# Mutating a nanobody against a bacterial transcriptional regulator

The target is a transcriptional regulator from the bacterial family Micromonosporaceae. The binding site combines helical surface with loops near both ends of the chain, and the binder is a nanobody, a single antibody domain with three variable loops (CDR1 to CDR3) on a framework.

Target sequence: MSEPDGFNRIIHSAGRLRVCAALSAAAEVEFSVLQNNVGLSASALSKQVHVLLDAGYVSQQRDPVDSRRIWLSLTGAGQAAYRGHLAALHAITGTDPTRQG

Starting nanobody: QVQLVESGGGSVQAGGSLRLSCAASGRTSGIIAMAWFRQAPGKERENVAVIFLFVGLTYYAESVKGRFTISRDNAKNTVYLQMNSLKPEDTAVYYCAALVFAGDSEDDSGYALYWGQGTQVTVSS

This is the structural model for those sequences.
Amino acid sequence: MSEPDGFNRIIHSAGRLRVCAALSAAAEVEFSVLQNNVGLSASALSKQVHVLLDAGYVSQQRDPVDSRRIWLSLTGAGQAAYRGHLAALHAITGTDPTRQG
Amino acid sequence: QVQLVESGGGSVQAGGSLRLSCAASGRTSGIIAMAWFRQAPGKERENVAVIFLFVGLTYYAESVKGRFTISRDNAKNTVYLQMNSLKPEDTAVYYCAALVFAGDSEDDSGYALYWGQGTQVTVSS
């Protein structure tokens, strides 16, 4: 048995799972705040966010007053994909360990 | 590599309480979730509770909802299972498990499960 239903390879990375988790807790999160939460350099975080943007899971807006500031949020598709991935991870932890393989 | 050590098992009368601890060590930064399983004599191992460490989401088997609580401390390397209103059918060896990212690549990260050695819980009527 490989991956349970809902397992999402786009989300399943240490960086991107942490990004999704942080964004799921708020309506939007400023890039520098997100950077501090996930512990990545600006360039590494930008790369992770780009992957999520391309997948349609994250949206990005510039601050209307200070265009150097970037705000991020999960899209509806991103929320659904994140919840599906967590359910898949939960299913993995519910499997009898003697039959892992 | 992650090592897990359970503690807190023992004997208690029905209606009593116990708190199990699971201390994680080694490469703990990759832990996604921690879980408690149990195995009663002659039965298959079953999941009891799960906690996702990034967001704190919890899941419980129906047989323990309302009686058991999984939690973690502020240090993030120890999880607990608070077991209240214990019944004889809760008698089992309780195992801690950790779900971990298997790879170290930002684009490729499988998963692995690690297991503790177990701690005995005995509930007498």

All structures and binding effects here are computed rather than measured, so they may be mistaken.

Numbering runs sequentially along each chain, not by an antibody scheme. Names such as L89 always mean target residues, while nanobody residues go by position. Each mutant is built from, and compared with, the best design so far, called the working design.

## A to L at position 33, Y to W at position 111

The CDR1 alanine at 33 has no lasting contact. The CDR3 tyrosine at 111 rests against target F7 and I92 and hydrogen-bonds to the backbone of S2. Modelled with the target, this mutant is seemingly a stronger binder, and both mutations are kept.

Leucine reaches L89 and T93, while tryptophan holds F7 and I92 without the hydrogen bond. Position 52 loses H90. Added nonpolar contact probably outweighs these losses, though either mutation could be responsible.

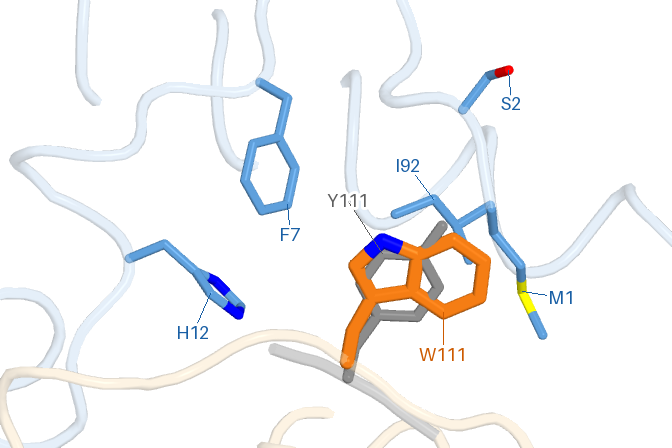
Y to W at position 111, with the old side chain gray, the new one orange, and target M1, S2, F7, H12 and I92 blue. Throughout, dashed lines are the polar contacts of just the one model drawn; a bond that most other predictions lack is treated as absent in the text.

## F to M at positions 52 and 101

The phenylalanine at 52, in CDR2, touches L86 and L89. The one at 101, in CDR3, covers H12, S13, A14 and L17. From what the model says, the pair likely diminishes binding, so it is dropped.

Methionine 52 trades L89 for H90, and methionine 101 loses L17. Position 106 also loses a backbone hydrogen bond with S13, and position 107 its salt bridge to R16. Flexible chains may fill these spaces less well than rigid rings.

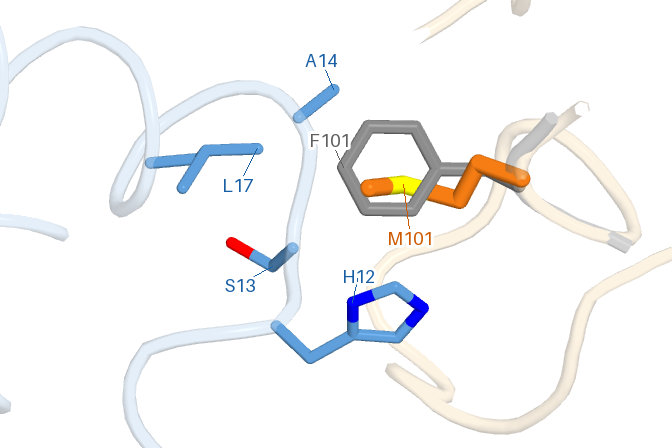
F to M at position 101, beside target H12, S13, A14 and L17.

## L to I at positions 99 and 113

In CDR3, leucine 99 sits against L89, while leucine 113 only grazes I92 and T93. On this prediction, the mutations would make binding stronger, and both join the working design.

Both isoleucines meet I92, the one at 113 also reaches P97, and valine 50 picks up T93. Moving the side chain's branch closer to the backbone seems to improve the fit without adding bulk.

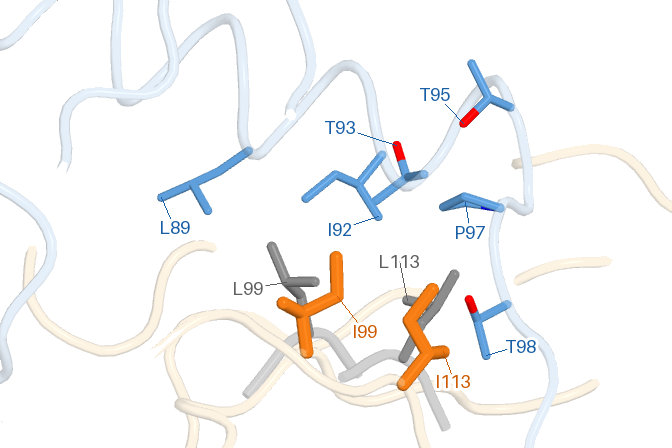
L to I at positions 99 and 113, near target L89, I92, T93 and P97.

## V to F at position 50, Y to L at position 59

In CDR2, valine 50 contacts T93 and tyrosine 59 lies against H90. The computed result is much weaker binding, and neither mutation stays.

Phenylalanine meets H90 instead of T93, and leucine hardly reaches H90. New contacts from position 45 to P97 and from 99 to T93 do not compensate. The ring may be too bulky at 50, missed at 59, or both.

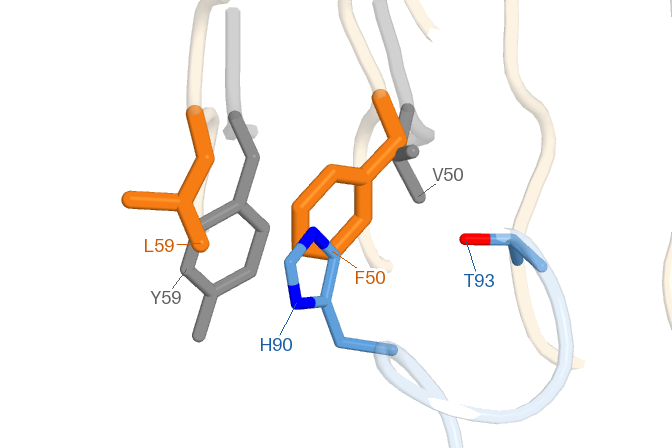
V to F at position 50 and Y to L at position 59, with target H90 and T93.

## I to V at position 99, I to N at position 113

Both isoleucines lean on I92, and 113 also on P97. In the modelled complex, this mutant appears a far weaker binder, so the isoleucines remain.

The nanobody shifts, with valine 99 on T93 and position 50 losing that contact. Asparagine hydrogen-bonds to the backbone of I92, which probably cannot repay the lost hydrophobic contact.

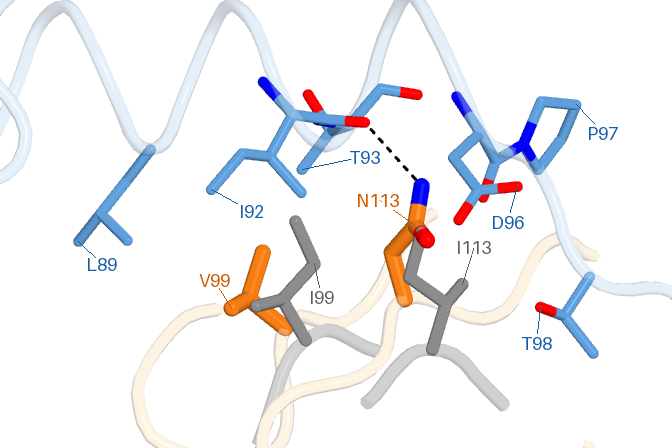
I to V at position 99 and I to N at position 113, near target I92, T93 and P97.

## F to L at position 52, D to E at position 107

Phenylalanine 52 spans L86 and L89, and aspartate 107 in CDR3 forms a salt bridge with R16. The model suggests these mutations weaken binding, and they are set aside.

Glutamate preserves the salt bridge, but leucine holds only L86. Losing the ring is the likelier cause, even though position 32 gains L89 and position 54 gains A14.

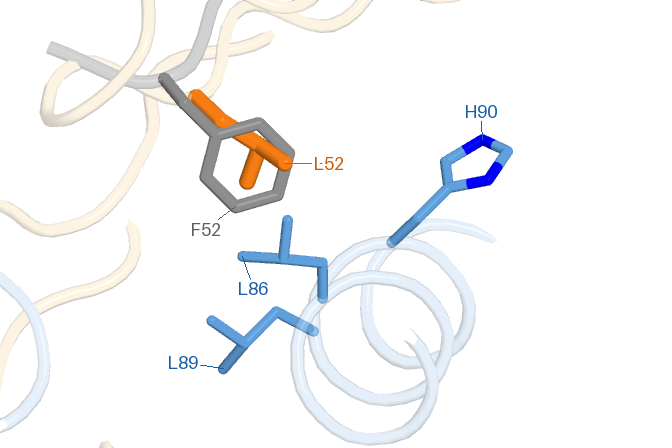
F to L at position 52, beside target L86, L89 and H90.

## G to D at position 56

This CDR2 glycine makes no stable contact with the target. As predicted here, aspartate would strengthen binding, and it is carried forward.

Aspartate has no stable contact either, but isoleucine 32 now meets L89 and phenylalanine 52 regains H90. Replacing a flexible glycine might steady the loop, although no direct contact explains the gain.

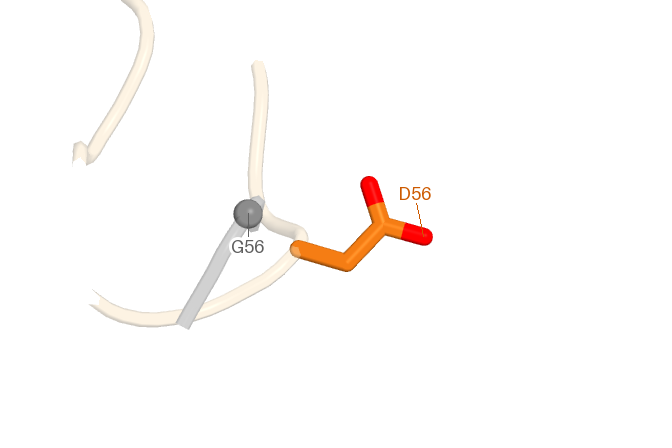
G to D at position 56, with no target residue near enough to draw.

## L to V at position 33

Leucine 33 rests on L89. The calculation gives weaker binding with valine, so leucine stays.

Valine only brushes L89 and T93. Position 32 loses L89, while 54 gains it and 113 settles against I92. Since this mutation comes alone, it suggests that leucine's extra reach matters.

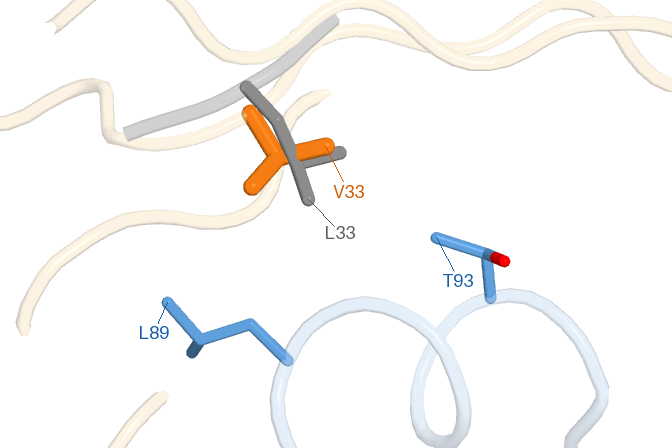
L to V at position 33, with target L89 and T93.

## D to N at position 107, Y to W at position 114

In the current working design, aspartate 107 has no persistent partner, and tyrosine 114 in CDR3 just skims Q100. Modelled in complex, the mutant seems no different as a binder and is not adopted.

Neither new residue engages the target consistently, which may be why removing a charge and enlarging a ring matter so little.

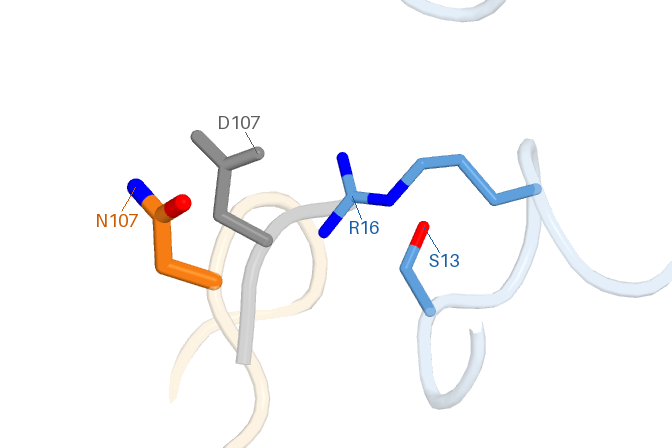
D to N at position 107, near target S13 and R16.

## I to A at position 99, Y to E at position 114

Isoleucine 99 presses on I92, while tyrosine 114 lightly touches Q100. According to the model, these mutations likely reduce binding, and both are discarded.

Alanine scarcely reaches I92, and glutamate finds no regular partner. Tryptophan 111 loses M1, while position 54 gains L89. Shortening 99 is a plausible cause, though the new charge could contribute.

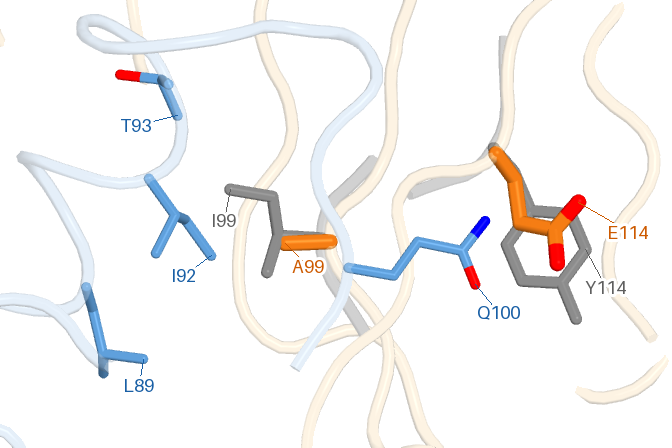
I to A at position 99 and Y to E at position 114, with target L89, I92, T93 and Q100.

## F to L at position 101, W to Y at position 111

Phenylalanine 101 covers H12, S13 and A14, and tryptophan 111 now touches M1, E3, P4, F7 and I92. On this prediction, binding would be much weaker, so the working design stands.

Leucine keeps the same partners, but tyrosine retains only F7 and I92. Position 54 exchanges A21 for L89. Tryptophan's larger ring may help hold the target's N-terminus, although a cost at 101 cannot be excluded.

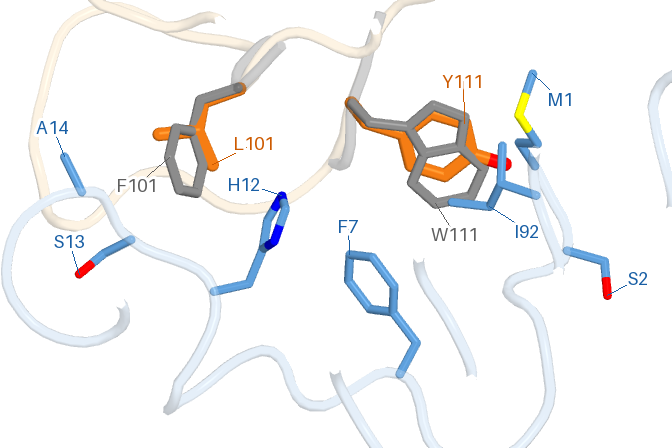
F to L at position 101 and W to Y at position 111, among target M1, F7, H12, S13, A14 and I92.

## F to K at position 54, I to Y at position 113

Phenylalanine 54 in CDR2 nestles among L17, A21, Y82 and L86. Isoleucine 113 now makes only glancing contact with I92, T98 and Q100. Computed binding is far weaker, and the pair is dropped.

The model cannot place this mutant reliably, so its contacts are unknown. Putting a charge in a hydrophobic patch is probably costly, and tyrosine might also crowd position 113.

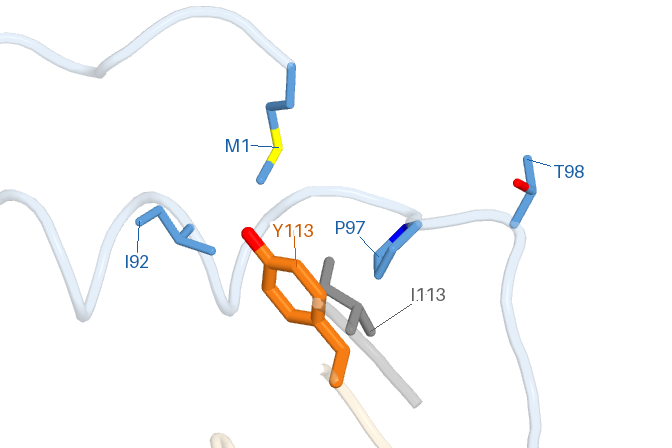
I to Y at position 113, with target M1, I92, P97 and T98.

## D to I at position 107

Aspartate 107 has no sustained contact with the target. The modelled mutant looks about equal as a binder, and aspartate stays.

Isoleucine finds no partner either. Together with the asparagine result, this suggests that the earlier salt bridge to R16 is dispensable in this design.

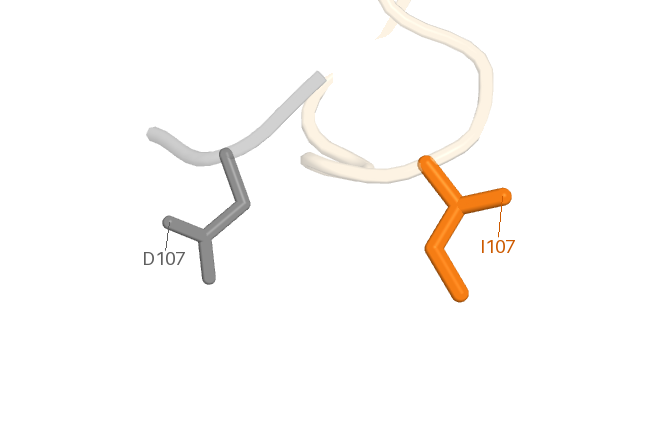
D to I at position 107, with the old binder laid onto the new pose and no target residue near enough to draw.

## F to Y at position 52

Phenylalanine 52 lies across L86, L89 and H90. From what the model says, adding a hydroxyl likely diminishes binding sharply, so phenylalanine is retained.

Tyrosine touches L86 and hydrogen-bonds to its backbone, but loses L89 and H90, and valine 50 loses T93. Accommodating the hydroxyl probably displaces the ring. A new hydrogen bond can cost more than it brings.

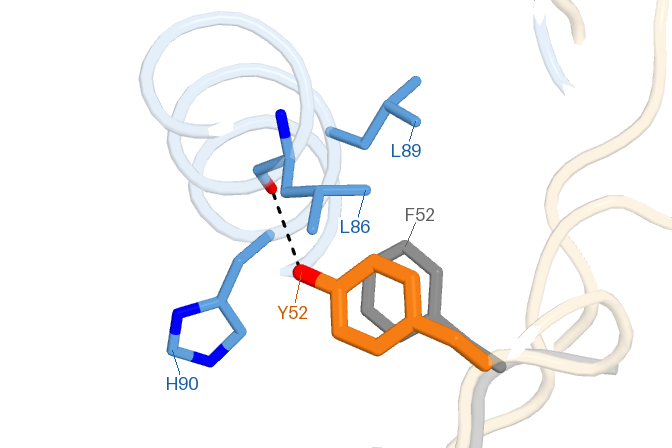
F to Y at position 52, beside target L86, L89 and H90.

## D to Y at position 108, I to S at position 113

Aspartate 108 in CDR3 grazes H12, and isoleucine 113 skims I92, T98 and Q100. By this prediction, the pair would weaken binding greatly, and it is not kept.

Tyrosine hydrogen-bonds to E3 and lies against R9 and H12, while serine brushes I92, P97 and T98. Position 54 gains R18, but 50 loses T93 and 52 loses H90. Either mutation may unsettle the hold on that helix.

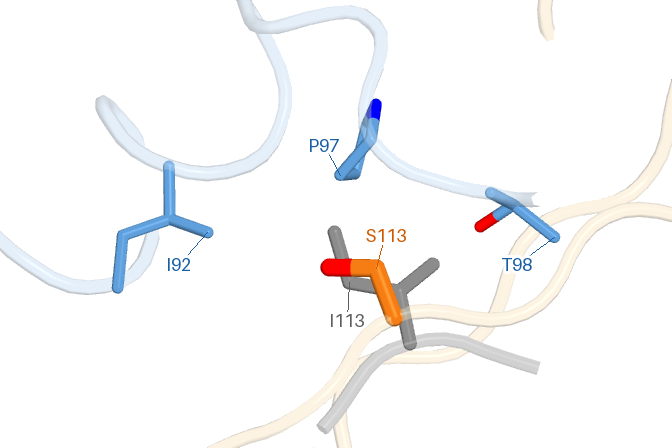
I to S at position 113, near target I92, P97 and T98.

## S to T at position 29

This CDR1 serine has marginal contact with R18. Computed binding is essentially unaltered, and serine stays.

Threonine makes no lasting contact, consistent with a position at the rim of the interface.

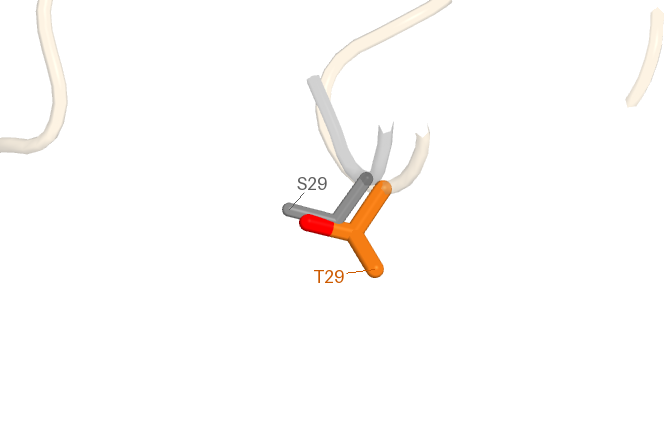
S to T at position 29, with no target residue near enough to draw.

## The resulting design

The best design carries A to L at position 33, G to D at position 56, L to I at positions 99 and 113, and Y to W at position 111. It is predicted to bind far better than the starting nanobody, with a confidently modelled interface.

Final nanobody: QVQLVESGGGSVQAGGSLRLSCAASGRTSGIILMAWFRQAPGKERENVAVIFLFVDLTYYAESVKGRFTISRDNAKNTVYLQMNSLKPEDTAVYYCAAIVFAGDSEDDSGWAIYWGQGTQVTVSS

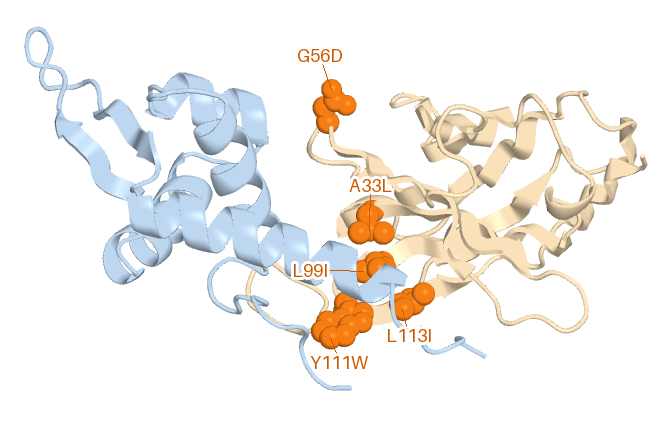
The final complex, with the target pale blue, the nanobody pale orange and the mutated side chains as orange spheres.

## What this target wants from a binder

The predictions favor closely fitted hydrophobic side chains along the target helix from L86 to T93. The clearest cases, each tested alone, are phenylalanine over tyrosine at 52 and leucine over valine at 33. Paired mutations support isoleucine at 99, valine at 50 and tyrosine at 59. Isoleucine 32 and framework phenylalanine 37 complete this surface but remain untested.

Large aromatic rings appear favored around that helix: phenylalanine 54 among L17, A21, Y82 and L86, phenylalanine 101 over H12 to A14, and tryptophan 111 between the N-terminus and I92. Glycine 110 adds a backbone hydrogen bond to H12, and framework tryptophan 115 meets P97 and R99. Aspartate at 56 is predicted to help indirectly, while positions 29 and 107 look tolerant.

The predictions argue against shortening the main hydrophobic side chains, placing a charge at 54, or trading nonpolar fit for a hydrogen bond. They also favor keeping isoleucine at 113 despite its light contacts: every mutant replacing it fares far worse, though each carries a second mutation.